# Side-chain changes at the interface of a Cas2 minibinder

The starting design was a helical minibinder of 70 residues, modelled with its second and third helices lying against the CRISPR-associated endonuclease Cas2 of *Deinococcus lacus*.

Target sequence: MNLYLVAYDISDDKARRRAVTLLSRRGVRIQRSVFEVLAYPAGLRRLLATLERLLGPEDSVVAYRLNAEREWVGVLLPELPEQRVSLL

Starting design: LPDLAKIMEGVVKNPNISLEAKKALHEKYFSMILQAYKRAKKAGDKKAIKNLEKQLKYMQKLSKEIDKMS

Predicted complex (target, then binder):
């Protein structure tokens, strides 16, 4: 199973809220428009296809596979410290 | 919510379930456990948090077993 960083730029408020709902089912919000998501490659492709249907003409979504040897509990899924700068 | 990590162990060990089906079920059960974990954290339900952390740790172990099948 792979870790992905998913970043989006969505102008429409309703579409953006829907994107947050979809991404939150499979990952954690690390910035206003950035999620870390756990999926297999086929699962990620399906998620990105669903997000694509939410995009307006100037909107975008990008995904990067991270080289993740991280523990899911304690690093990915816990409450992040109230730090304004983090190296993950 | 049933112990989905224990159910997923049964799926991983079943030779009649395809690798792609194991991956899809793992993703589905992970999503359900993750959403339950987030609700338990928001509610401050310490017993539920502890149980769901155990399930998430076991789901990660099972994902590594699935990866070896590739």

Binder helix 2 ran from the target's Tyr40, past Met1 and Leu38, to the stretch from Ser24 to Gly27. Helix 3 followed the target loop from Arg70 to Val73 and reached Met1 and Tyr40. All structures were computed, and every effect came from comparing predicted interfaces rather than from measurement. Each trial made one change to the template, meaning the best design up to that point.

## Helix 2 and its flanking contacts

The first trial, p.Lys41Glu, scored far below the template. Binder Lys41 had only grazed the target's Glu79, yet with glutamate the complex could no longer be placed reliably. Reversing the charge near an acidic residue may have turned a weak attraction into repulsion.

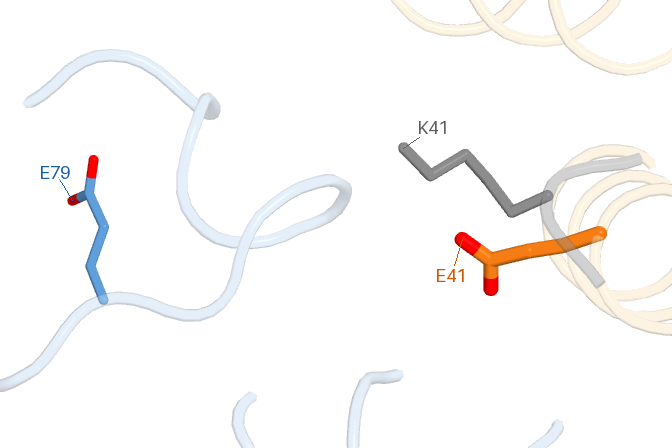
The p.Lys41Glu site near target Glu79, with the old side chain in gray, the new one in orange and the target in blue. The close-ups each come from a single predicted structure, whose polar contacts are dashed; a bond that most other predictions lack is treated as absent in the text.

One turn earlier, p.Tyr37Phe was predicted to be harmful. The binder's tyrosine had brushed target Leu77 and Pro78, whereas phenylalanine made no consistent contact. The hydroxyl perhaps supplied the reach needed to meet this loop.

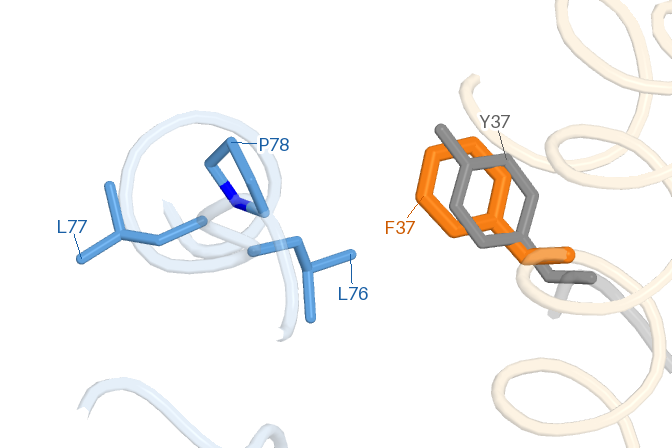
The p.Tyr37Phe change beside target Leu76, Leu77 and Pro78.

The change p.Lys23Trp was expected to reduce affinity sharply. Binder Lys23 had rested against target Tyr40, and the variant had no dependable binding position. Although aromatic rings can stack, a rigid indole may have been too bulky for a site occupied by a slender, flexible chain.

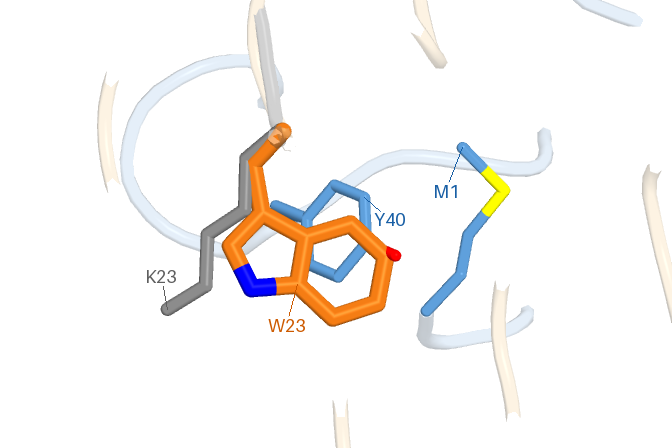
The p.Lys23Trp variant laid onto the template's pose, with target Met1 and Tyr40.

## The Val73 contact and the arginine patch

In helix 3, p.Glu53Gln scored far below the template. Binder Glu53 had packed against target Val73, and with glutamine the docking became uncertain. The amide preserved the shape while removing the charge, but the glutamate had formed no salt bridge to the target, so the contacts did not explain the loss.

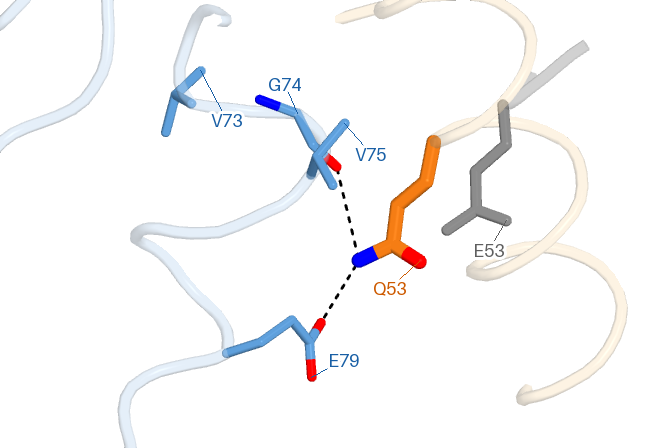
The p.Glu53Gln change with target Val73, Gly74, Val75 and Glu79.

Back in helix 2, p.Glu27Tyr was predicted to be severely harmful. Binder Glu27 had formed salt bridges with target Arg26 and Arg46, hydrogen-bonded to the backbone of Tyr40 and packed against that residue. The variant found no reliable placement, probably because a large neutral ring could not replace a carboxylate set between arginines.

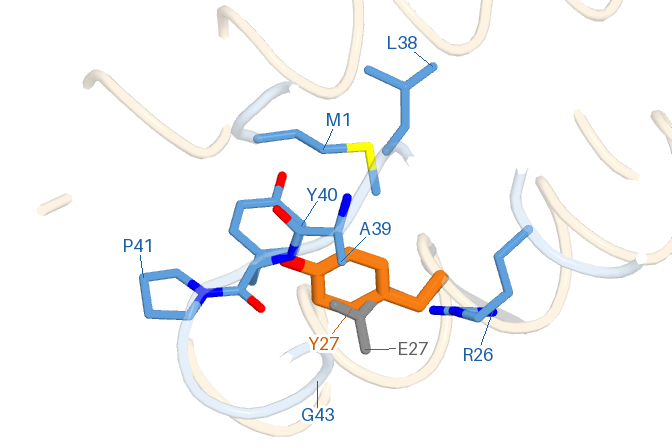
The p.Glu27Tyr variant laid onto the template's pose, near target Arg26, Leu38, Ala39 and Tyr40.

A large reduction in affinity was expected from p.Glu53Lys. The binder's packing on target Val73 again gave way to an uncertain complex. Lysine has ample hydrocarbon to lay against a valine, so its polar end may have been at fault, although no contact showed how.

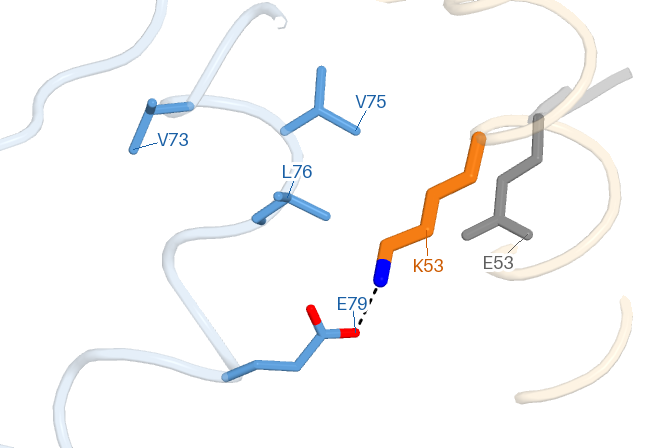
The p.Glu53Lys change with target Val73, Val75, Leu76 and Glu79.

## Around Met1, Tyr40 and Trp72

The p.Ser63Leu variant scored far below the template. Binder Ser63 had sat against target Trp72, and leucine left the model without a convincing arrangement of the chains. A hydrophobic residue might seem a natural partner for tryptophan, but the space probably admitted only a small side chain.

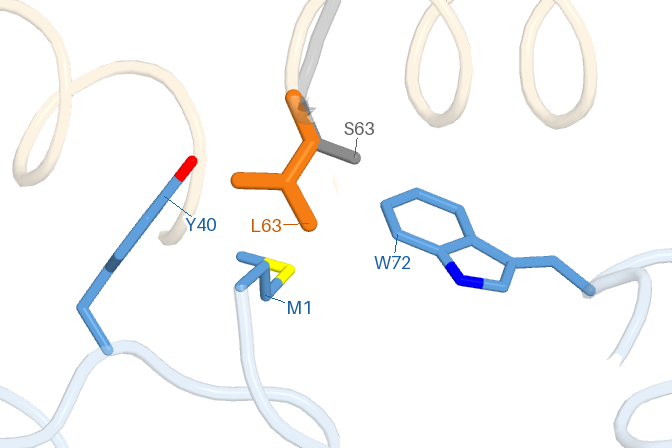
The p.Ser63Leu variant laid onto the template's pose, with target Met1, Tyr40 and Trp72.

One turn further along, p.Asp67Glu was predicted to be helpful, and the variant became the template. Binder Asp67 had hydrogen-bonded to the backbone of target Met1, which the longer glutamate merely skimmed. The gains appeared in helix 2: binder His26 left target Trp72 to pack against and hydrogen-bond with Tyr40, and binder Glu27 began to pack on Met1. This suggested that giving up a local bond had let neighbouring residues settle more favorably.

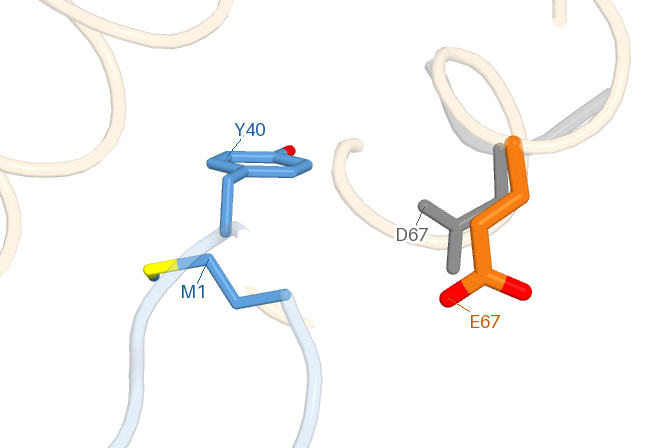
The p.Asp67Glu change beside target Met1 and Tyr40.

On the new template, p.Glu27Asp was expected to reduce affinity greatly. Binder Glu27 had engaged target Arg26, Arg46, Met1 and Tyr40, but with aspartate no trustworthy complex emerged. The charge was retained on a chain one methylene shorter, which implied that reach mattered as well as acidity.

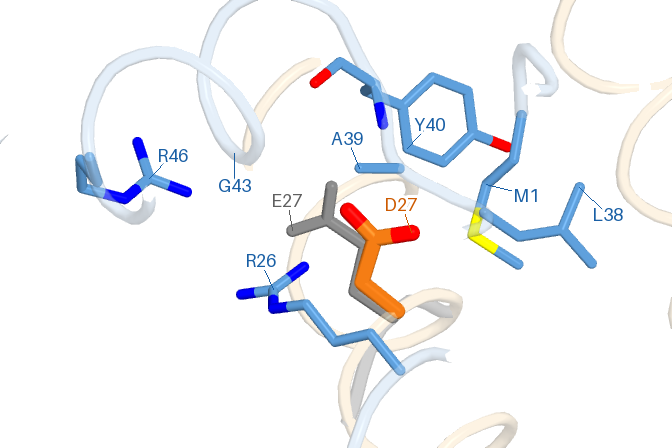
The p.Glu27Asp variant laid onto the template's pose, with target Met1, Arg26, Tyr40 and Arg46.

At the adjacent position, p.His26Leu scored below the template. Binder His26 had packed on target Met1 and Tyr40 and hydrogen-bonded to the latter. Leucine kept only the packing on Tyr40, and binder Ile66 lost its own contact with that tyrosine. The site appeared to favor a ring that could both pack and form a hydrogen bond.

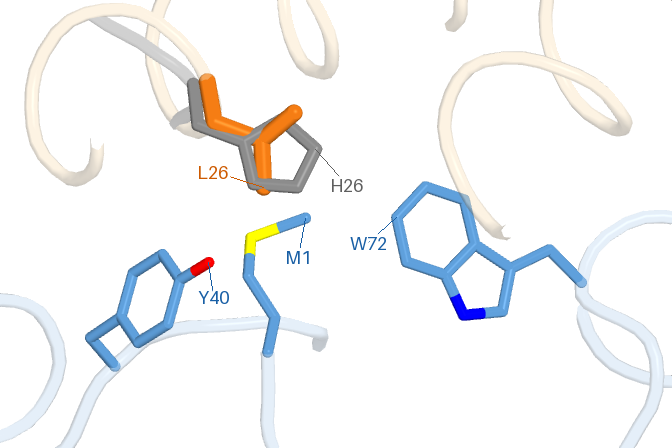
The p.His26Leu change among target Met1, Tyr40 and Trp72.

The change p.Glu27Tyr, repeated with binder Glu67 in place, was predicted to be very harmful. The binder again lacked a reliable position once the glutamate's links to target Arg26, Arg46 and Tyr40 were removed. The rearranged contacts nearby had evidently not made that carboxylate dispensable.

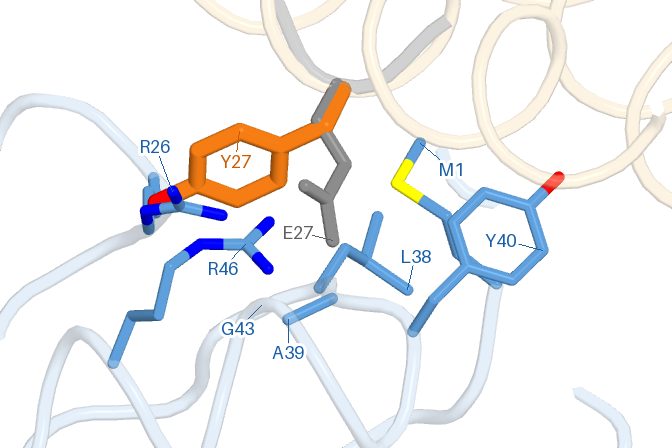
The p.Glu27Tyr variant laid onto the pose of the Glu67 template, with target Met1, Arg26, Tyr40 and Arg46.

With p.Lys23Glu, affinity was expected to be enhanced, and the change was carried forward alongside p.Asp67Glu. Binder Glu23 packed on target Tyr40 just as lysine had, so the contacts offered no explanation. Unlike tryptophan, glutamate remained slim and flexible. Its negative charge may also have suited the arginine patch engaged one turn away, although it formed no salt bridge.

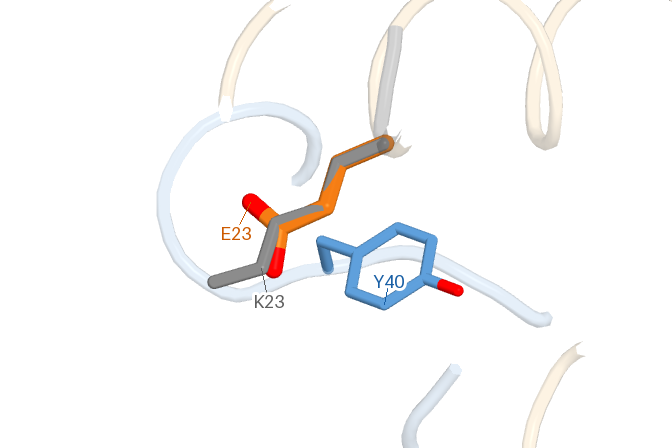
The p.Lys23Glu change against target Tyr40.

## The middle of helix 2

The trial of p.Leu34Gln scored far below the template. Binder Leu34 had packed against target Arg26, Gly27 and Leu77, whereas glutamine made only glancing contacts with Arg26, Gly27, Val28 and Leu76. Binder Phe30 also lost target Arg26, and binder Leu56 lost Val73. New packing of binder His26 on target Trp72 and of binder Glu27 on Ala39 did not compensate. A polar amide was probably a poor filler for a site that relied on nonpolar packing.

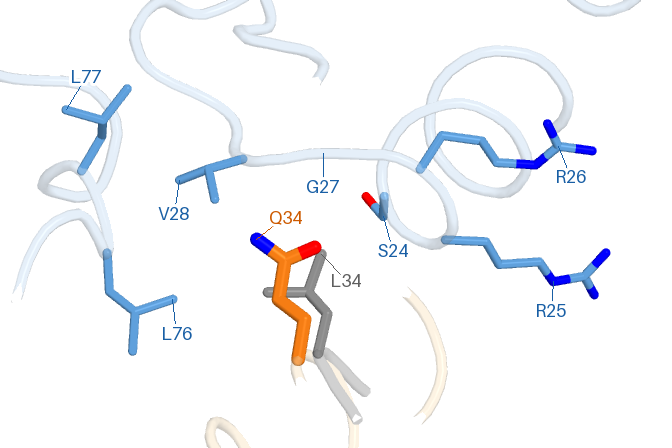
The p.Leu34Gln change near target Arg26, Gly27, Val28, Leu76 and Leu77.

Severe harm was predicted for p.Glu27Ser. Serine barely reached target Met1 and Tyr40, and the salt bridges to Arg26 and Arg46 disappeared along with the hydrogen bond to the Tyr40 backbone. Binder His26 regained target Trp72, to little avail. Taken with the tyrosine and aspartate variants, this pointed to a need for both the length and the charge of glutamate.

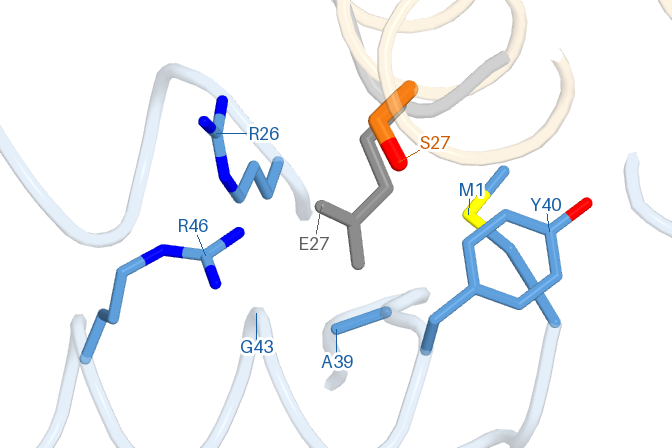
The p.Glu27Ser change with target Met1, Arg26, Tyr40 and Arg46.

The change p.Phe30Tyr was expected to reduce affinity substantially. Binder Phe30 had nestled among target Met1, Arg26, Leu38 and Trp72, and the variant could not be docked with confidence. This largely hydrophobic pocket presumably offered an added hydroxyl neither room nor a suitable partner.

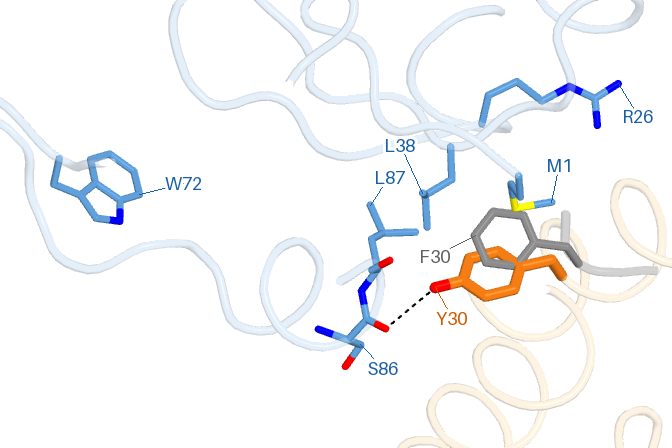
The p.Phe30Tyr change with target Met1, Arg26, Leu38 and Trp72.

## Packing along helix 3

Near the binder's C-terminus, p.Ile66Val scored below the template. Valine still packed on target Tyr40, as isoleucine had, but contacts shifted elsewhere. Binder Phe30 lost target Arg26, binder Met59 lost Trp72, and binder Lys57 exchanged its packing on Val73 for a salt bridge with Glu71. Binder Leu34 gained target Trp72, and binder Gln35 hydrogen-bonded to the Ser24 backbone. Removing a methyl group may have let the helices shift into a poorer overall fit.

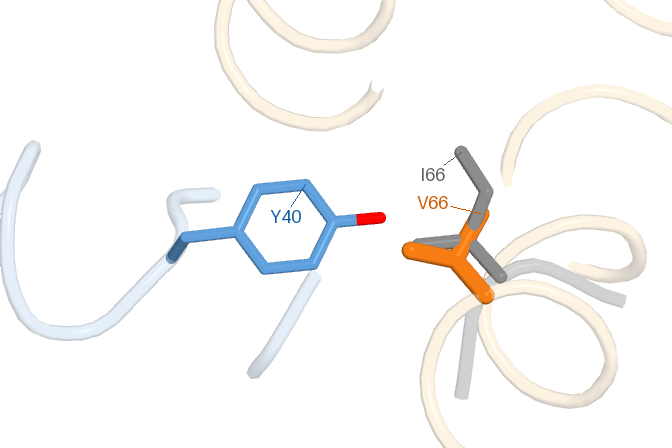
The p.Ile66Val change against target Tyr40.

For p.Glu53Ile, the predicted effect was harmful, though less so than for glutamine or lysine on the starting design. Isoleucine kept the glutamate's packing on target Val73, but binder Phe30, Leu56 and Met59 lost their contacts with target Arg26, Val73 and Trp72, respectively. Every replacement here had removed the negative charge, which may have mattered indirectly, with nonpolar packing perhaps offsetting part of the loss.

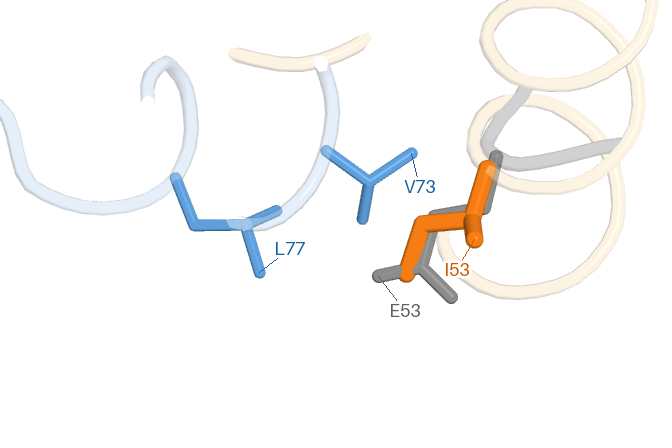
The p.Glu53Ile change beside target Val73 and Leu77.

## The resulting interface

The best design overall was p.Lys23Glu/p.Asp67Glu, which scored far above the starting design and had a confidently predicted interface.

Final design: LPDLAKIMEGVVKNPNISLEAKEALHEKYFSMILQAYKRAKKAGDKKAIKNLEKQLKYMQKLSKEIEKMS

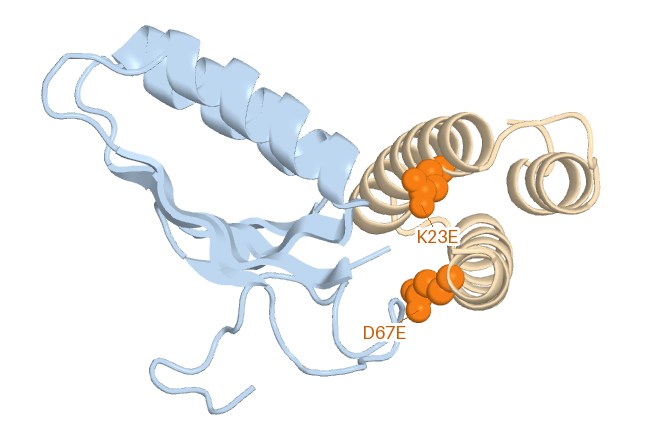
The whole final complex, with the target in pale blue, the binder in pale orange and the side chains that differ from the start as orange spheres.

The predictions favored an interface carried by three binder residues in helix 2: Glu27 reaching target Arg26 and Arg46, Phe30 filling the pocket formed by Met1, Arg26, Leu38 and Trp72, and Leu34 covering Gly27 and Leu77. Around target Tyr40, they favored binder Glu23, a hydrogen-bonding His26 and the full bulk of Ile66, with glutamate preferred to aspartate at binder position 67. A small Ser63 suited target Trp72, while binder Tyr37, Lys41 and Glu53 were best retained despite their modest contacts. Binder Ser31, Lys38 and Gln60 hydrogen-bonded to the target backbone but went untested.

The changes to avoid, according to the predictions, were shortening or neutralizing the acid at binder position 27, adding polarity at 30 or 34, adding bulk at 23 or 63, reversing the charge at 41 and removing the negative charge at 53.